# A minibinder for a Streptomyces anti-sigma factor antagonist

The target is an anti-sigma factor antagonist from Streptomyces.

Target sequence: MKSFTVTVEQQPGLTLITVAGELDLQTLPAVEDATVVVPLGGKVLHVELSGVPFMDSSGLNLLLRLRRRMRQEAGHLVVSGLQEQPAGLLRLTGTYELLTAADSVGVTSPVGRRSPSRV

Starting binder sequence: SERAALRRIAEELKRYGPENSLIIVAHSPSRPPAVVERAVRRVARFFRREGLPEVRVSALEVTPEIPNIPDDGSMYVVVLIGGKPSSAPVRLQ

This is the structural model for those sequences.
């Protein structure tokens, strides 16, 4: 089957989780394990998805759960790198603005220049 | 009808190719898991019979964060074809 990777980088105030491969029910546990065992620090959790060409409903549910968790801890979820199919899923369900809005703007890039949050 | 709507989706998938397409069975949180699983299997079987065994079917629990799918106690089929919505949600019986 195709490879699936999850990497975690922890910095003060920021946890970056980078995902590559298809995010679905079979691969979801690897991402969940990365989020459960890594202390989030109550600040920014950044989930980078530029390596994810396909995402199903379980991937969407994970992002929504992470958002709720971060908001409960007075932190922020940042989602970046949405490819066409994952972005389409978010638009279909009406969750695109919820998952990408103010939190995406908080990952700084000069306004009007190659936004880092999505395409 | 449900059958006619699903057949139209199948024809669209055949035309545009099912690669990276996703069929979603959307349900309320109150639906028993067995009912949801049966619905997913029934929808998957329909598309297999239409010659589309590779199409991915997954369940989605509809919560308040998901405003674009009715939360009226019914189950719905919604479709992405290559990352694009294809048709209006199809209500399942």
């Amino acid at each position: 089957m195709k490879s699936f990777t999850v990497t975690v980088e922890q910095q003060p105030g920021l946890t970056l989780i980078t995902v590559a491969g298809e995010l679905d029910l079979q691969t979801l546990p690897a991402v969940e394990d990365a989020t459960v065992v890594v202390p989030l620090g109550g600040k920014v959790l950044h989930v980078e998805l530029s390596g994810v060409p396909f995402m199903d409903s379980s991937g969407l549910n994970l992002l929504l759960r992470l958002r709720r968790r971060m908001r409960q801890e007075a932190g922020h979820l940042v989602v970046s790198g949405l490819q066409e199919q994952p972005a389409g899923l978010l638009r279909l369900t009406g969750t695109y603005e919820l998952l990408t809005a103010a939190d995406s703007v908080g990952v700084t890039s000069p306004v009007g220049r190659r936004s880092p949050s999505r395409v | 009808s449900e059958r006619a709507a699903l057949r139209r989706i199948a024809e669209e998938l055949k035309r545009y190719g099912p690669e990276n397409s996703l069929i979603i069975v959307a349900h309320s949180p109150s639906r028993p898991p067995a009912v949801v699983e049966r619905a997913v299997r029934r929808v998957a079987r329909f598309f297999r019979r239409e010659g589309l065994p590779e199409v991915r079917v997954s369940a989605l629990e509809v919560t308040p964060e998901i405003p674009n799918i009715p939360d009226d106690g019914s189950m719905y089929v919604v479709v992405l074809i290559g990352g694009k919505p294809s048709s209006a949600p199809v209500r399942l019986q």

All structures here are computed rather than measured, so read every effect on binding as a prediction.

## The strands and the neighbouring loop

In step 1, when p.Leu22Gln and p.Glu61Asp are modelled together, the complex is about as stable as before. Binder Leu22, on the first strand, rests against target Phe54 and Asp56. Glutamine keeps that packing and adds a hydrogen bond to the backbone of target Met55. On the second strand, Asp61 engages target Asn61 through packing and a backbone hydrogen bond, where Glu61 only grazed it. Meanwhile, binder Asn68 loses its backbone-to-backbone bond with target Thr93. New hydrogen bonds evidently need not bring a net gain. The starting design remains the template, the best design so far, on which the next substitution is made.

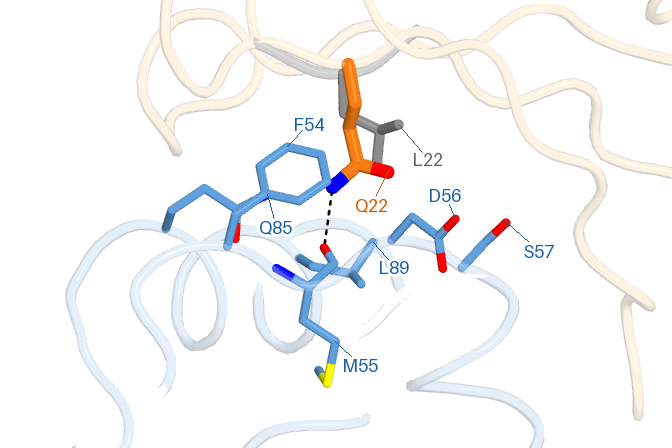
Binder p.Leu22Gln near target Phe54, Met55 and Asp56, with the old side chain in gray, the new one in orange and target residues in blue. Dashes in these pictures mark polar contacts in a single prediction; some don't hold up in repeat predictions, and the text doesn't count them.

In step 2, introducing p.Ala59Asn and p.Glu65Arg lowers the binder's predicted affinity. Asn59, on the second strand, gains a backbone hydrogen bond to target Ser57. In the loop that follows, Glu65 had formed a salt bridge with target Arg68 and packed against target Leu64 and Leu98. Arg65 makes only glancing contacts, and binder residues 66 to 68 each lose part of their hold. Placing a positive charge near a target arginine is a plausible cause, although the paired substitutions cannot be separated. Neither is kept.

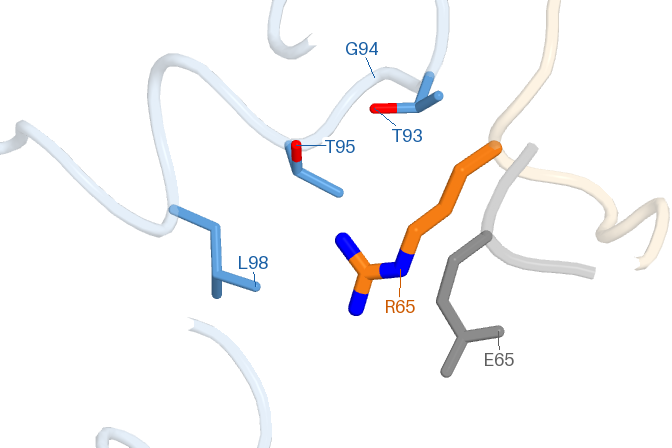
Binder p.Glu65Arg near target Thr93, Gly94, Thr95 and Leu98, with the old binder laid onto the new pose.

As for p.Leu22Phe in step 3, the binder is predicted to bind far worse. Phenylalanine lies against the same target residues as leucine, Phe54 and Asp56, so the contacts do not explain the drop. Since flexible glutamine was tolerated here in step 1, the site may have trouble accommodating a broad, rigid ring. Leu22 stays.

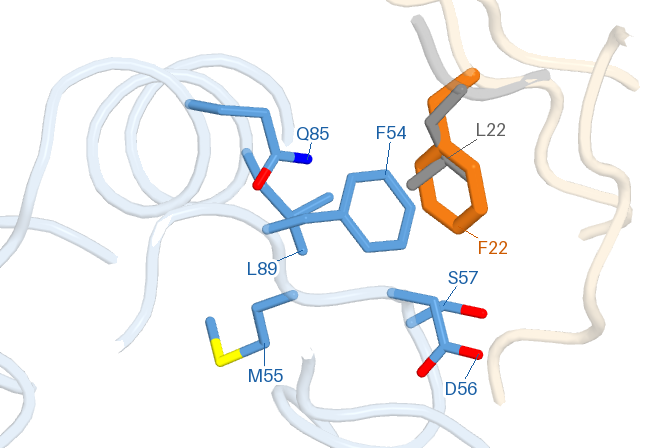
Binder p.Leu22Phe beside target Phe54, Met55 and Asp56.

In step 4, the binder with p.Val79Ala is predicted to outbind the template. Position 79 lies on the third strand, between Val78 and Leu80, which both pack against target Leu92. Valine and alanine alike hardly reach that leucine, so no new contact accounts for the gain. A smaller side chain may let the binder's own fold settle differently. This variant becomes the template.

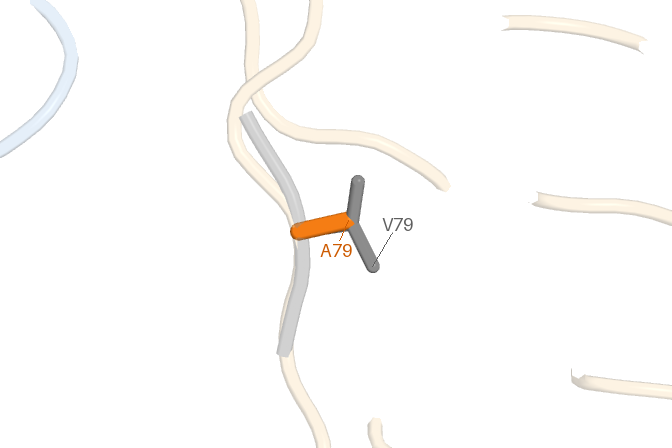
Binder p.Val79Ala, with no target residue near enough to be drawn.

## The loop at binder positions 65 to 68 and the strand before it

When p.Asn68Trp is modelled in step 5, the complex is destabilized. Binder Asn68 hydrogen-bonds to the backbone of target Arg91, Leu92 and Thr93, in the helical stretch just before Gly94. Tryptophan packs against Leu92 and Thr93 but makes none of those bonds, and binder Pro67 comes away from target Gly94. Backbone groups near the end of a helix often need polar partners, and added bulk appears to be a poor replacement. The template keeps Asn68.

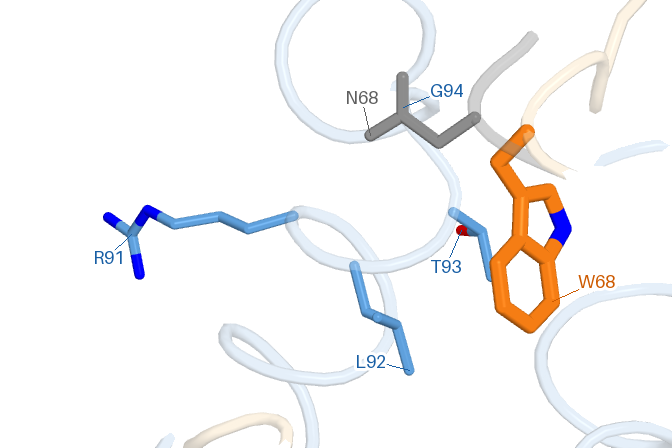
Binder p.Asn68Trp alongside target Arg91, Leu92, Thr93 and Gly94.

In step 6, introducing p.Glu65Leu reduces the computed affinity. Leucine preserves the packing against target Leu98 but cannot form the salt bridge with target Arg68. Binder Asn68 also loses its backbone-to-backbone bond with target Thr93. With position 65 now changed alone, the result suggests that its negative charge supplies something that hydrophobic contact does not. Glu65 is retained.

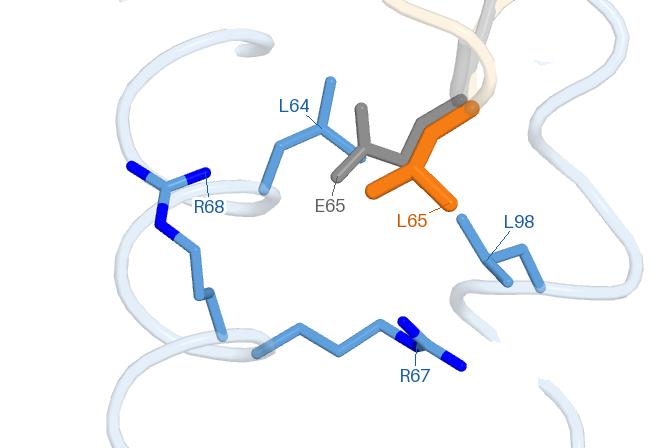
Binder p.Glu65Leu near target Leu64, Arg67, Arg68 and Leu98.

As for p.Ile66Leu in step 7, predicted binding is about as good as before. Binder Ile66 sits against target Leu64 and Thr93, bridging two helical stretches. Leucine brushes these more lightly, along with target Leu60 and Thr95. Binder Ile69 now packs against target Thr93, while binder Asn68 gives up its bond to the backbone of target Leu92. The loop seems to absorb the new shape by redistributing its contacts. With no clear gain, the template is unchanged.

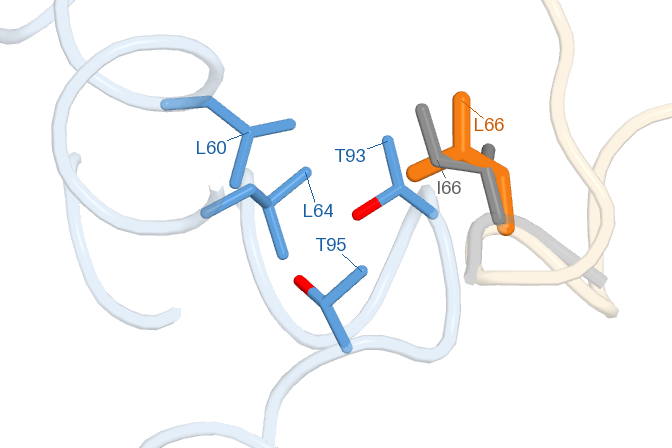
Binder p.Ile66Leu among target Leu60, Leu64, Thr93 and Thr95.

In step 8, the binder with p.Leu60Lys is predicted to underperform the template by a wide margin. Binder Leu60, on the second strand, packs against target Ser57. The lysine variant cannot be placed on the target with confidence, so its contacts are unknown. One possibility is that this spot is too enclosed for a charged group, which is costly to remove from water. The substitution is dropped.

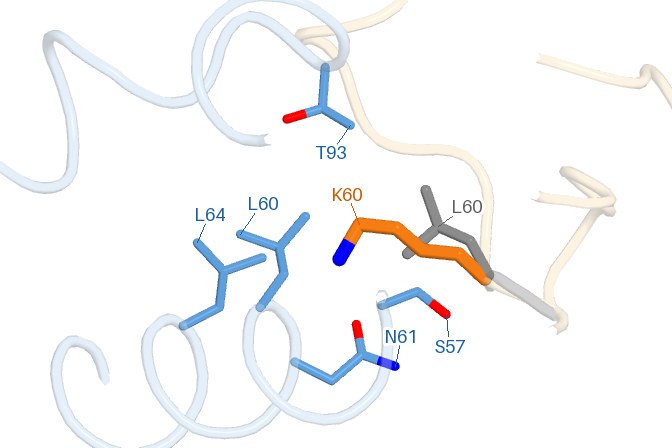
Binder p.Leu60Lys laid onto the earlier design's pose, near target Ser57, Leu60, Asn61, Leu64 and Thr93.

When p.Ile66Met is modelled in step 9, the stability of the complex is essentially unaffected. Methionine preserves the packing against target Leu64 and Thr93. As with leucine, binder Ile69 gains contact with target Thr93 and binder Asn68 loses its bond to target Leu92. Position 66 thus appears to accept several nonpolar shapes of similar size. The template keeps its isoleucine.

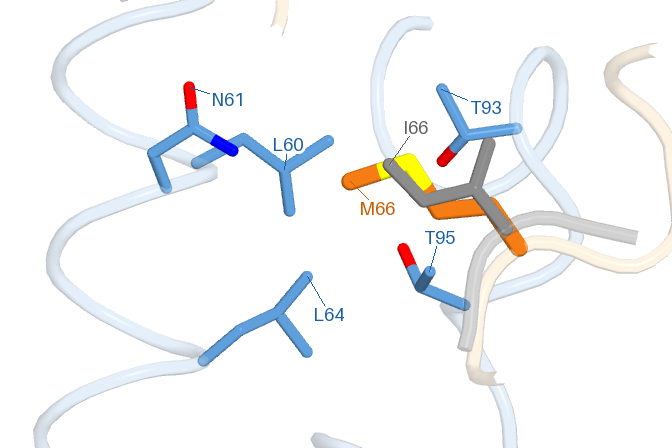
Binder p.Ile66Met near target Leu60, Leu64, Thr93 and Thr95.

In step 10, introducing p.Glu65Asp leaves predicted affinity about where it was. Although one carbon shorter, aspartate still forms the salt bridge with target Arg68, and it packs against target Leu64 and Leu98. Set beside the arginine and leucine variants, this suggests that charge matters more than exact reach at position 65. The template still carries Glu65.

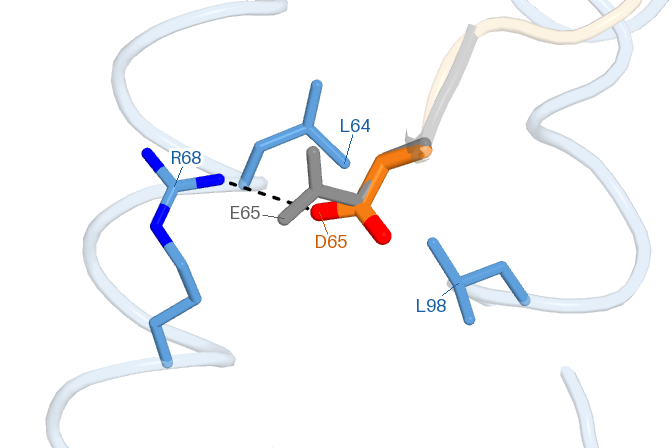
Binder p.Glu65Asp with target Leu64, Arg68 and Leu98.

As for p.Ile66Asn in step 11, the binder ends up with weaker predicted binding. Asparagine stays against target Thr93 and adds a hydrogen bond to its backbone, but no longer packs against target Leu64. Binder Asn68 also loses its backbone-to-backbone bond with Thr93. Given that leucine and methionine were tolerated, the likely lesson is that a polar bond does not make up for the nonpolar surface lost here. Ile66 stays.

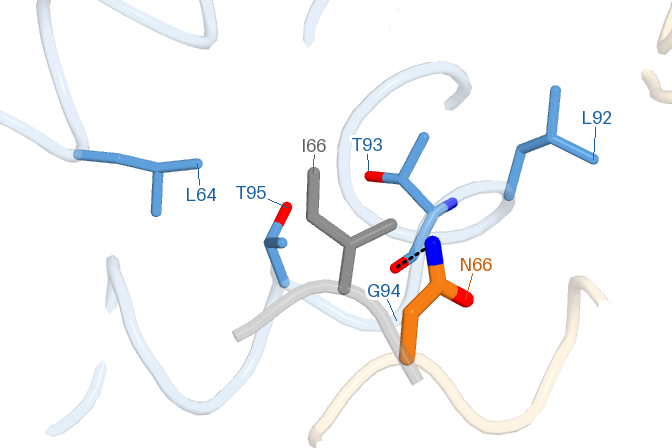
Binder p.Ile66Asn near target Leu64, Thr93 and Gly94.

## Across the strands and their flanking loops

In step 12, the binder with p.Ala59Gln and p.Leu60His falls far below the template in predicted binding. Position 59 has a backbone hydrogen bond to target Ser57 with either side chain. His60, however, packs against target Thr93 instead of Ser57. The disturbance spreads: binder Leu22 leaves target Leu89, and binder Glu65 loses both target Arg68 and Leu98. Neither substitution is isolated, but the lysine result also fits a preference for a nonpolar residue at position 60. Both are discarded.

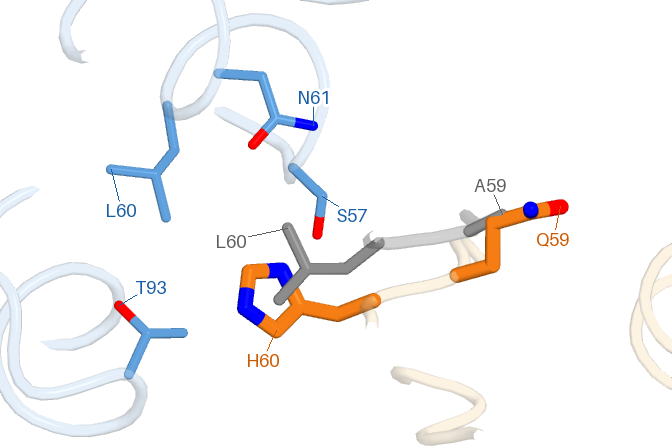
Binder p.Leu60His and p.Ala59Gln near target Ser57, Leu60, Asn61 and Thr93.

When p.Arg56Ser is modelled in step 13, the complex becomes less stable. Binder Arg56, on the second strand, forms a salt bridge with target Glu22 and lies against target Phe54, both in loops. Serine is uncharged and scarcely reaches the ring, and binder Leu22 loses contact with Phe54 too. Arginine probably serves twice over, offering a charged tip and a long stem for packing, though this substitution cannot tell us which matters more. Arg56 is kept.

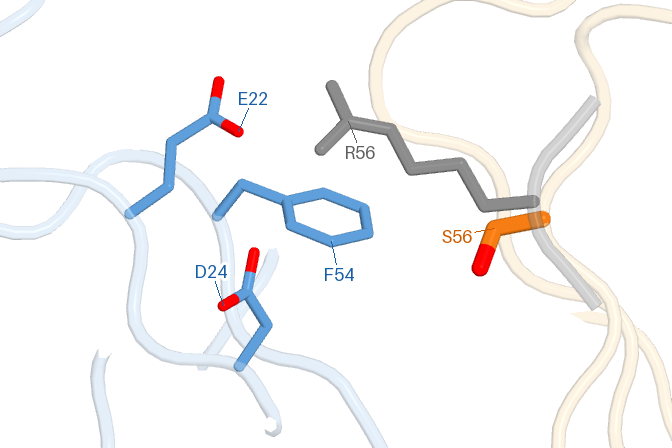
Binder p.Arg56Ser near target Glu22, Asp24 and Phe54.

In step 14, introducing p.Ile24Val raises the predicted affinity. On the binder's first strand, Ile24 only skims target Leu89 and Leu92, and valine does much the same while also brushing target Ser57. The clearer changes lie elsewhere. Binder Glu61 gains a backbone hydrogen bond to target Asn61 and binder Glu65 packs against target Leu64, while binder Ala59 loses its backbone bond to Ser57. Removing one carbon may let the strands seat more comfortably. The new template carries Val24 as well as Ala79.

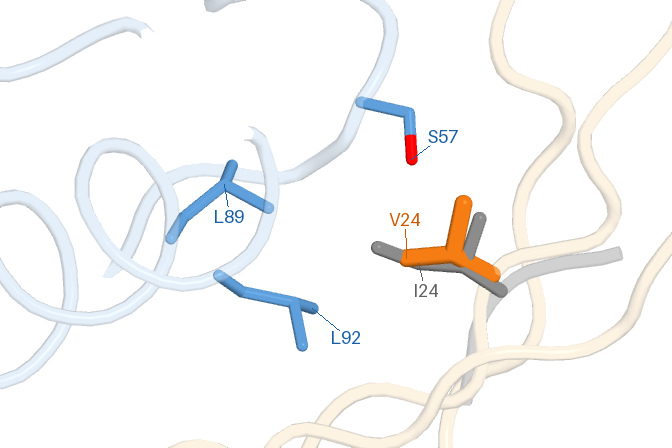
Binder p.Ile24Val near target Ser57, Leu89 and Leu92.

As for p.Asn68Gln in step 15, the binder is expected to bind far worse. Glutamine offers the same amide as asparagine, one carbon farther out. It packs against target Leu92, Thr93 and Gly94, but the hydrogen bonds to the backbone of target Arg91 and Leu92 are gone. Together with the tryptophan result, this suggests that the site needs a polar group at just the right distance. Asn68 remains.

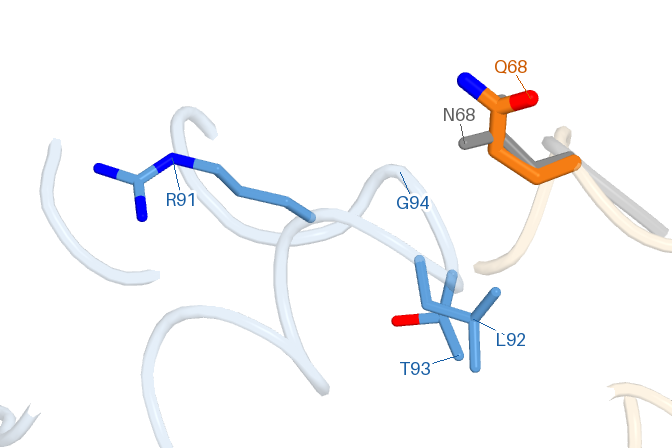
Binder p.Asn68Gln alongside target Arg91, Leu92, Thr93 and Gly94.

In step 16, the binder with p.Ile66Phe and p.Leu80Ala trails the template by a large margin in predicted binding. Phe66 extends its packing to target Leu60 and Thr95. On the third strand, Ala80 keeps target Gly88 and Leu92 but loses Gln85 and Leu89, which leucine reached. Binder Ala59 regains its bond to target Ser57, yet binder Asn20 leaves target Gln85, and binder Leu22 and Ser58 leave target Asp56. Crowding at 66, a gap at 80, or both could be responsible. Neither substitution is carried forward.

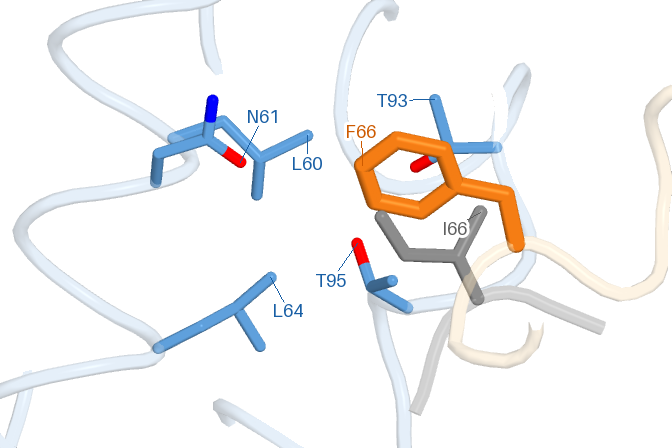
Binder p.Ile66Phe among target Leu60, Asn61, Leu64, Thr93 and Thr95.

When p.Pro18Val and p.Pro89Leu are modelled in step 17, the complex is stabilized. Both positions lie in binder loops and make no lasting contact with the target before or after, so contacts offer no explanation. Replacing proline frees the backbone, which might help these loops adopt a suitable shape, but neither substitution can be credited alone. Both enter the template.

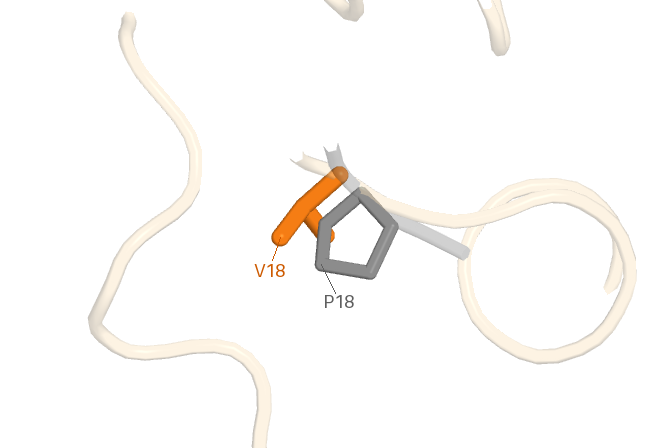
Binder p.Pro18Val, with no target residue close enough to appear.

## The interface as a whole

The best design carries p.Pro18Val, p.Ile24Val, p.Val79Ala and p.Pro89Leu. It is predicted to bind far better than the starting design, and its interface is modelled with confidence.

Final binder sequence: SERAALRRIAEELKRYGVENSLIVVAHSPSRPPAVVERAVRRVARFFRREGLPEVRVSALEVTPEIPNIPDDGSMYVVALIGGKPSSALVRLQ

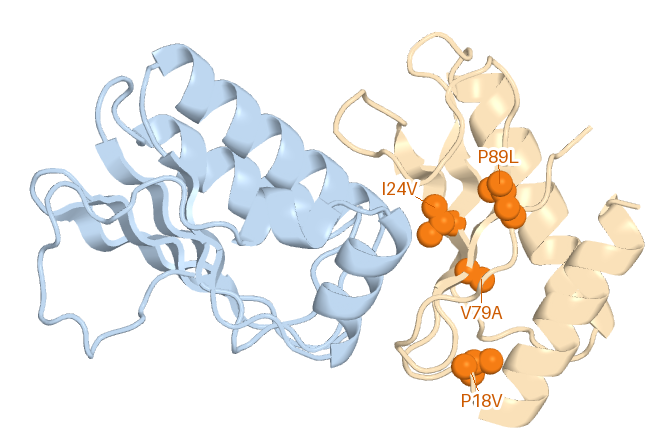
The final complex, with the target in pale blue, the binder in pale orange and side chains that differ from the start as orange spheres.

The predictions favor a binder that covers the target's helical face with medium-sized nonpolar side chains. Binder Leu60 lies against target Ser57 and Leu60, and binder Ile66 against target Leu64 and Thr93, with leucine or methionine also acceptable at 66. Binder Leu22 meets target Phe54, Asp56 and Leu89. Binder Val78, Leu80 and Pro85 gather around target Leu92, although their individual contributions are not isolated.

Around this packing, the predictions favor well-placed polar partners: arginine at binder position 56 for target Glu22 and Phe54, glutamate or aspartate at 65 for target Arg68, and asparagine at 68 for the backbone of target Arg91 and Leu92. The model also pairs binder Ser58 with target Ser57 and binder Lys84 with target Glu84, neither of which is tested by substitution.

The changes to avoid, by these predictions, are an aromatic ring at binder position 22, a short uncharged residue at 56, lysine and possibly histidine at 60, loss of the acid at 65, a small polar residue at 66, and a longer side chain at 68. The modelled gains come from leaving these main contacts in place while adjusting residues that touch the target lightly or not at all, with smaller side chains at 24 and 79 and the joint replacement of the prolines at 18 and 89.